Nanobody variants against a predicted DNA modification methylase

A helical phenylalanine, with tyrosines nearby, marked the site on the target, a predicted DNA modification methylase from Gammaproteobacteria. The sequence used may be only one domain of the protein.

Target: MPPYADLEVYSNNPNDLSNMDYDNFKKAYFEIIKKSCDMLKDNRFACFVVGEVRDKKGNYYNFVGDTIQAFLEAGLSYYNEMILVNVCGTMPMRAATPFKGSRKIGKVHQNVLVFVKGNPKIAAEYCGDVDVYIPNEDN

Starting nanobody: DVQLQASGGGSVQAGGSLRLSCVASQNLSILMILGWYRQVPGSQRERVALIFGGVTIYAGSVEGRFTISRDNAKNSIYLQMNNLKPEDSAVYYCRAMSPQSYWGQGTQVTVSS

A model of the two together, with the target as the first chain:
Amino acid sequence: MPPYADLEVYSNNPNDLSNMDYDNFKKAYFEIIKKSCDMLKDNRFACFVVGEVRDKKGNYYNFVGDTIQAFLEAGLSYYNEMILVNVCGTMPMRAATPFKGSRKIGKVHQNVLVFVKGNPKIAAEYCGDVDVYIPNEDN
Amino acid sequence: DVQLQASGGGSVQAGGSLRLSCVASQNLSILMILGWYRQVPGSQRERVALIFGGVTIYAGSVEGRFTISRDNAKNSIYLQMNNLKPEDSAVYYCRAMSPQSYWGQGTQVTVSS
Repeated sequence: MPPYADLEVYSNNPNDLSNMDYDNFKKAYFEIIKKSCDMLKDNRFACFVVGEVRDKKGNYYNFVGDTIQAFLEAGLSYYNEMILVNVCGTMPMRAATPFKGSRKIGKVHQNVLVFVKGNPKIAAEYCGDVDVYIPNEDN
Repeated sequence: DVQLQASGGGSVQAGGSLRLSCVASQNLSILMILGWYRQVPGSQRERVALIFGGVTIYAGSVEGRFTISRDNAKNSIYLQMNNLKPEDSAVYYCRAMSPQSYWGQGTQVTVSS
């Protein structure tokens, strides 16, 4: 008697159902981002902090990439990216088992995505002046 | 995992109102897209309303009659349904997405003419 025979008869692939849920989410996500970007004034930056998310199989959804695509389709330009690095804490002690077992790397960062609506030089003028400090390295 | 429990369904005459509630087992992140869906037997689930931050989206058939809202202090999502019509009869499901989806078990709404 095969296990899950009734499940397989009514569902061709449980993993396909998971992918269908993400595709449904993506459609909603793109709609919301489009509406949000339409409300943004011209010649402004949009800053969006996202991190990758794994599906039930352990693969990344490519959520960061889909976020970038949503802003591009909304008519903004991809202007900068930054990596926000969190304090590791106990991550080194907890990271070894996942890496050894499945080659998953402990995630201690988020992606900061910066987009511009319109002219980036004009958008920068609305941000005001900045002081730049370049720390010494090795000398 | 987030567990969602929907309530507030019932029977009402056409033109009436109902308010659906959905309570989450843990804090709903401000980064989650929250929503209500509905399903008539033999059909696929359809999106009714979404909320993310200050942005709301409604299906055309319910716009102006339904209002989605959230209460972060109560960990809850609401759907105020006014001027109900027989075609609004369905099982209503709440959903939280980040992008992993969490679904409530549904609550039956029946609108009689």

All structures, and all verdicts on whether a mutation helped, hurt or left binding unchanged, came from computation rather than measurement. Numbering ran sequentially along each chain, without an antibody scheme.

At the start, the binder's I33 (CDR1), M97 and P99 (both CDR3) lay against that phenylalanine, target F25. CDR2 covered target I32, framework R47 formed a salt bridge with target E31, and binder R95 hydrogen-bonded to target D21 and N24. Each variant was built on the baseline, the best design up to that point.

Variant 1. F52M (CDR2) with Q100L (CDR3) was predicted to be beneficial. Glutamine had only grazed target R54, whereas leucine met target V53 and Y61, a plausible hydrophobic gain. Methionine kept the phenylalanine's contact with target I32. The binder moved, bringing its L31 onto target F48 and its V55 onto target I32. Neither mutation could be credited alone, and both entered the baseline.

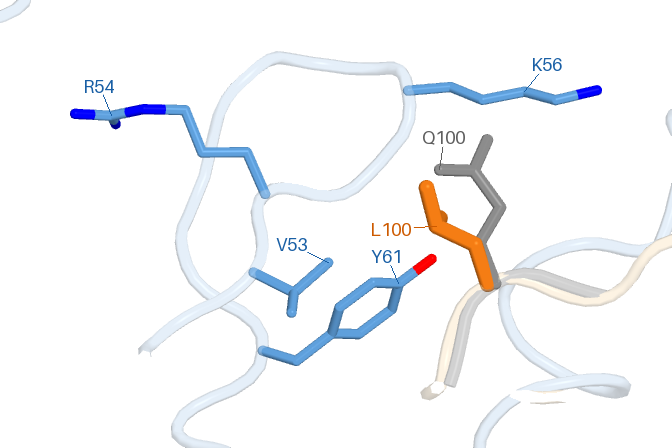
Q100L near target V53, R54, K56 and Y61, with the old side chain gray, the new one orange and target residues blue. Only one of the repeated predictions is pictured each time, with dashes for its possible hydrogen bonds; the text follows the consensus of the predictions, so the two can differ.

Variant 2. I33G (CDR1) with R95D (CDR3) ranked far lower, and the model could not place the binder reliably. Isoleucine had covered target F25, A28, Y29 and I32, which glycine had no side chain to do. Arginine had formed a salt bridge with target D21 and a hydrogen bond to N24, and aspartate would likely be repelled there. The baseline stood.

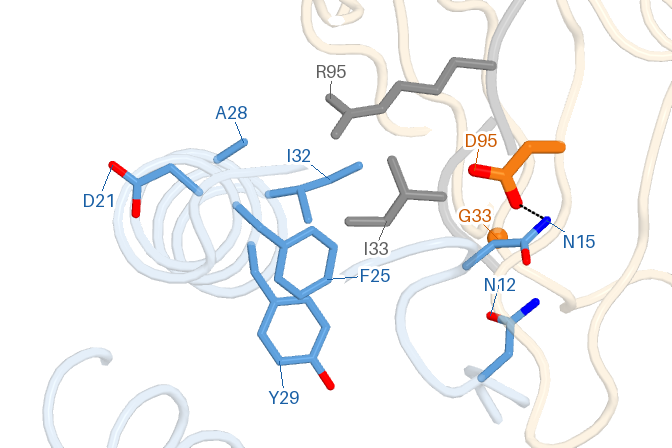
I33G and R95D with target D21, F25, A28, Y29 and I32.

Variant 3. L31P (CDR1) and G53N (CDR2) gave a design more likely to bind, by the model. Proline retained leucine's contact with target F48 and added F63. Asparagine brushed target F48, where glycine had made no lasting contact, and binder M52 reached the same ring as the binder resettled. Fuller coverage of this aromatic patch may have helped. Both mutations were kept.

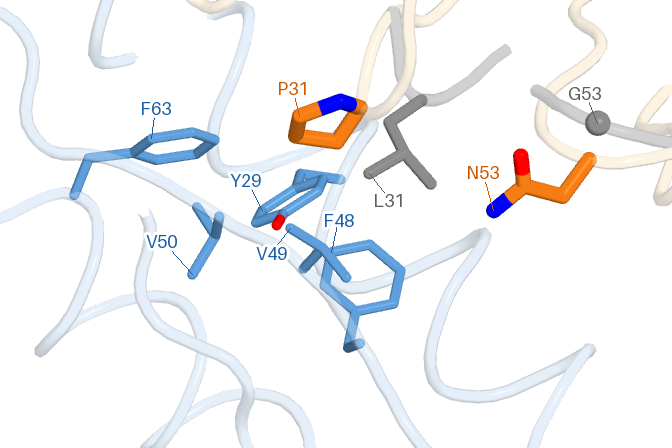
L31P and G53N beside target Y29, F48 and F63.

Variant 4. V55Q (CDR2) with S101M (CDR3) was expected to be a weaker binder. Valine had nestled among target I32, K35, S36 and M39. In the altered pose, the more polar glutamine held only I32 and K35. Methionine lay against target D21 and F25, where serine had just skimmed D21, but this apparently did not compensate. Neither was retained.

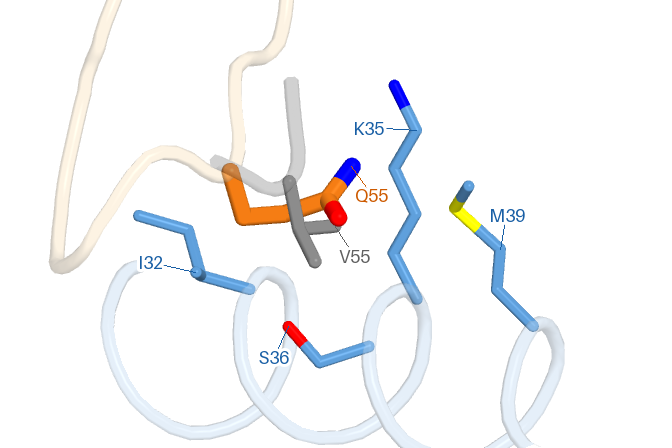
V55Q among target I32, K35, S36 and M39.

Variant 5. M52L with N53M, both in CDR2, was predicted to destabilize the complex greatly. The binder shifted, and leucine kept target Y29 and I32 but lost F48, perhaps lacking methionine's reach. The new M53 did settle against target F48, so the contacts hardly explained so large a drop. The pair was discarded.

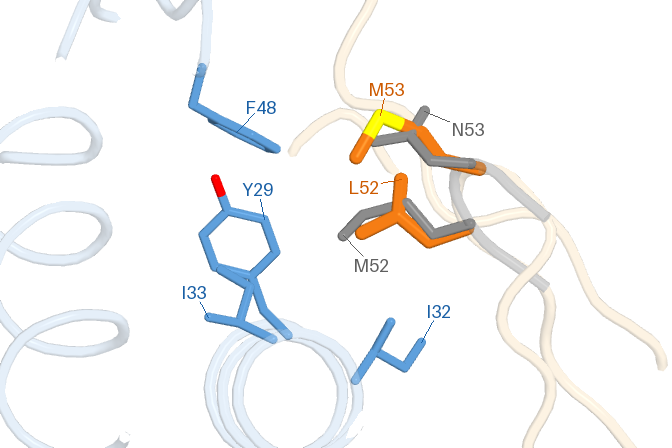
M52L and N53M near target Y29, I32 and F48.

Variant 6. P99G and Y102R, both in CDR3, were predicted to be strongly deleterious. Proline had sat among target Y22, F25, V53, Y61 and F63. After the binder moved, glycine only skirted target D21, Y22 and F25, so the mutation probably emptied a hydrophobic niche and loosened the loop. Arginine found no steady partner in place of tyrosine's contact with target Y4. The baseline was unchanged.

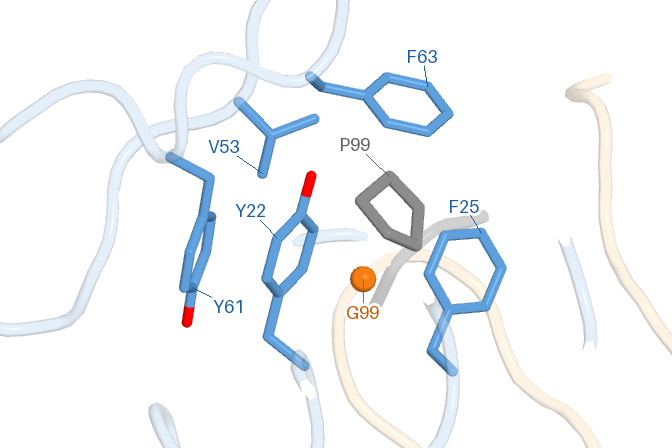
P99G amid target Y22, F25, V53, Y61 and F63.

Variant 7. With I33Y (CDR1) and S101R (CDR3), the design ranked much lower. Tyrosine kept target F25 and A28 but lost Y29, and its bulk may have displaced the binder. Arginine lay against target K56, a like charge, instead of near D21. Binder M52 also traded target Y29 for target I33. Both mutations were dropped.

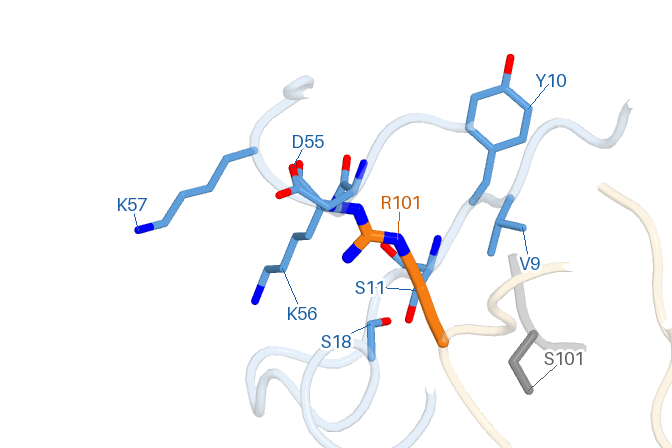
S101R, with the old binder laid onto the new pose, near target D55, K56 and K57.

Variant 8. P31L (CDR1) with S101P (CDR3) was far less likely to bind, by the model. The restored leucine touched target F48 but not F63, while P101 pressed closer to target D21. As the binder rearranged, its I33 lost target F25 and A28, and its M52 lost target Y29. This disruption of the hydrophobic center probably mattered, and the variant was set aside.

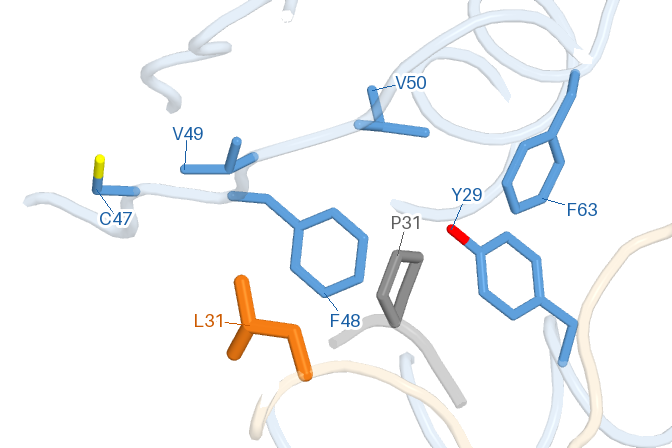
P31L near target Y29, F48 and F63.

Variant 9. V55K (CDR2) with Y102A (CDR3) was expected to be a much weaker binder, and no dependable complex emerged. Lysine would have put a positive charge beside target K35, in the largely nonpolar spot valine had filled. Alanine removed the ring that had met target Y4. Either could have been responsible, and neither was kept.

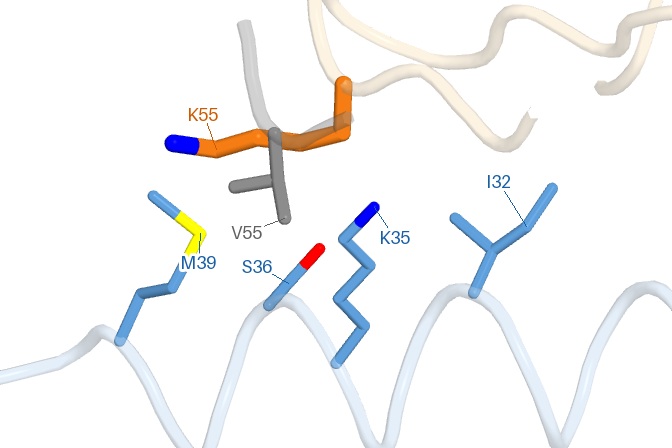
V55K with target I32, K35, S36 and M39.

Variant 10. I33R (CDR1) and Y102F (CDR3) ranked far below the baseline, again without a trustworthy placement. Phenylalanine preserved the ring that had touched target Y4, so the likelier cause was a long, charged arginine where isoleucine had met target F25, A28 and Y29. The baseline remained.

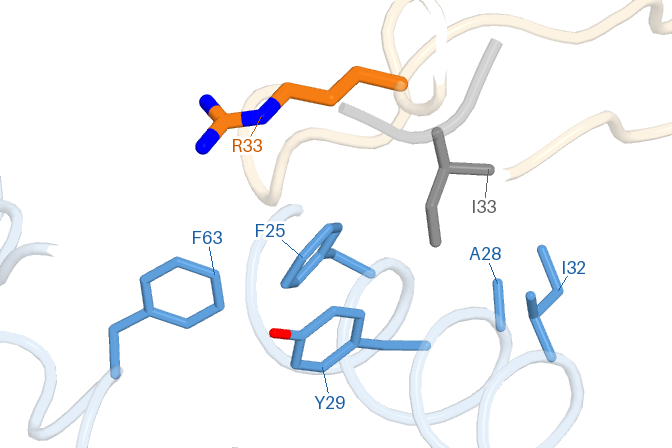
I33R, with the variant laid onto the earlier pose, near target F25, A28, Y29 and I32.

Variant 11. L28I with L34P, both in CDR1, was predicted to be highly deleterious. Neither position contacted the target steadily, before or after. Yet the pose changed, separating binder I33 from target A28 and binder M52 from target Y29. Proline, which lacks a backbone NH, may have distorted the chain next to binder I33. The pair was rejected.

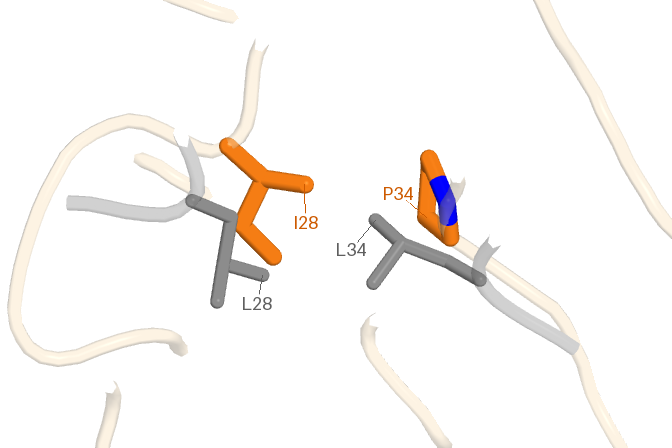
L28I and L34P, with no target residue close enough to be drawn.

Variant 12. P31R (CDR1) with S101P (CDR3) ranked lower and was not adopted. In a shifted pose, arginine kept target F48, gave up F63, and both touched V49 and hydrogen-bonded to its backbone. P101 again met target D21. The decline was smaller than in variant 8, which differed only at binder position 31, so arginine suited this background better than leucine, possibly through that hydrogen bond.

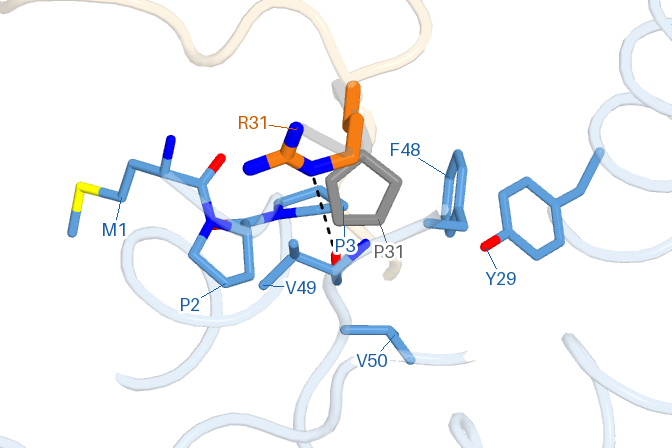
P31R near target F48, V49 and V50.

Variant 13. L50F (CDR2) and R95K (CDR3) were predicted to destabilize the complex. Phenylalanine rested on target A28, where leucine had only grazed A28 and I32. Lysine kept the salt bridge to target D21 and added one to E8, but lost the hydrogen bond to N24. The binder also moved, taking its V55 off target S36. Charge alone may not have replaced arginine's broad hydrogen-bonding head. Neither mutation was carried forward.

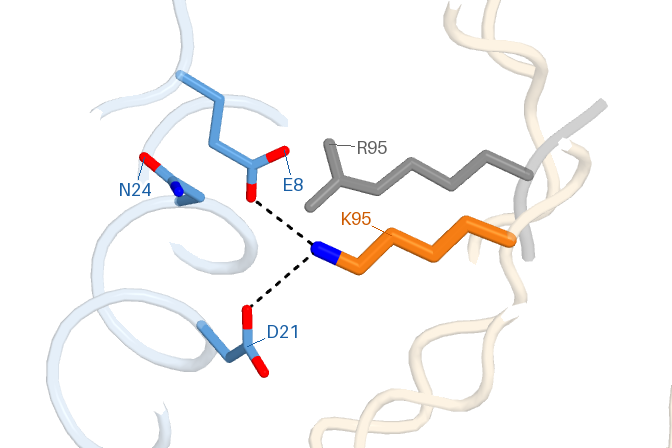
R95K with target E8, D21 and N24.

Variant 14. M52F (CDR2) with L100G (CDR3) was much less likely to bind, by the model. The pose changed, and phenylalanine held target I32 and F48 but not Y29. Glycine lost leucine's contact with target Y61 and merely approached D21. Together with variant 1, this supported M52 and L100 as a pair without separating their effects, and both stayed.

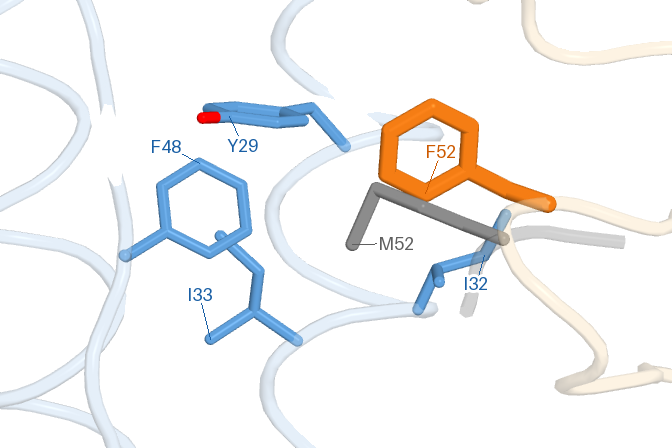
M52F near target Y29, I32 and F48.

Variant 15. P31M with M32Y, both in CDR1, was predicted to stabilize the complex. The binder repositioned, and position 31 lost target F48 and F63. Position 32, previously without a steady contact, now set its tyrosine among target F25, Y29, F48, V50 and F63, with a hydrogen bond to the V49 backbone. The ring apparently took over and extended proline's role. This became the baseline.

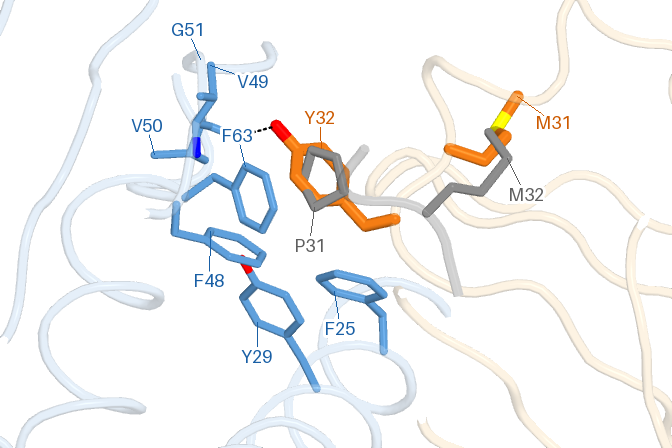
M32Y and P31M near target F25, Y29, F48, V49, V50 and F63.

Variant 16. L28I with M31F, both in CDR1, ranked higher. Neither position held the target before or after, so direct contacts did not explain the gain. Elsewhere, binder M52 gained target I33, and binder L100 gained target D21 and Y22. Binder Y32 lost its hydrogen bond to target V49, while binder L50 and S101 lost nonpolar contact with target A28 and D21, respectively. Both mutations were kept, and the tolerance of L28I here pointed to L34P as the likelier problem in variant 11.

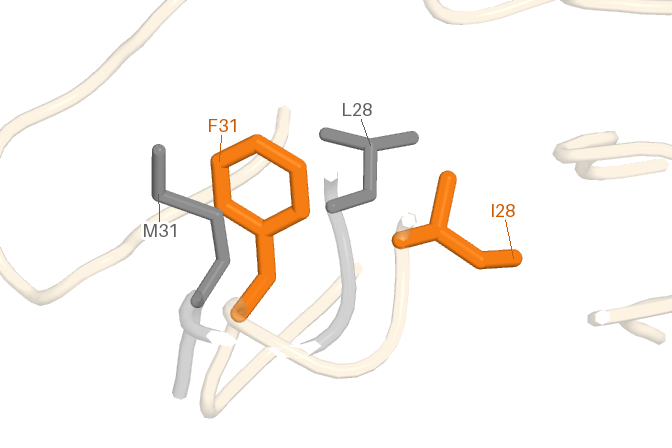
L28I and M31F, with no target residue near enough to be shown.

Variant 16 was the best design overall, carrying L28I, L31F, M32Y, F52M, G53N and Q100L. It ranked far higher than the start, and its interface was predicted with confidence.

Final nanobody: DVQLQASGGGSVQAGGSLRLSCVASQNISIFYILGWYRQVPGSQRERVALIMNGVTIYAGSVEGRFTISRDNAKNSIYLQMNNLKPEDSAVYYCRAMSPLSYWGQGTQVTVSS

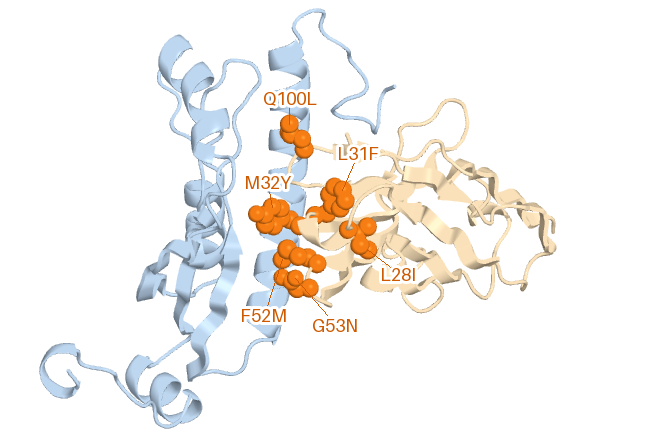
The final complex, with the target pale blue, the binder pale orange and side chains that differ from the start as orange spheres.

Because mutations came in pairs, preferences at single positions remained inferences. The predictions favored a close-fitting hydrophobic center: an aromatic at binder position 32 against target F25, F48, V50 and F63, isoleucine at 33 against target F25, A28, Y29 and I32, and flexible methionine at 52 spanning target Y29, I32, I33 and F48. Around it, they favored small, nonpolar binder V55 by target M39, compact P99 among the target's aromatic rings, and L100 against target Y22 and Y61.

At the polar edge, the favored design paired binder R95 with target D21 and N24, and hydrogen-bonded binder S101 to target D21. Its framework, never varied, set R47 against target E31, and R45 and W103 against target P3 and Y4. The predictions argued against glycine at binder positions 33, 99 or 100, bulk or charge at 33, long polar side chains at 55, an acid at 95, and proline at 34 or 101.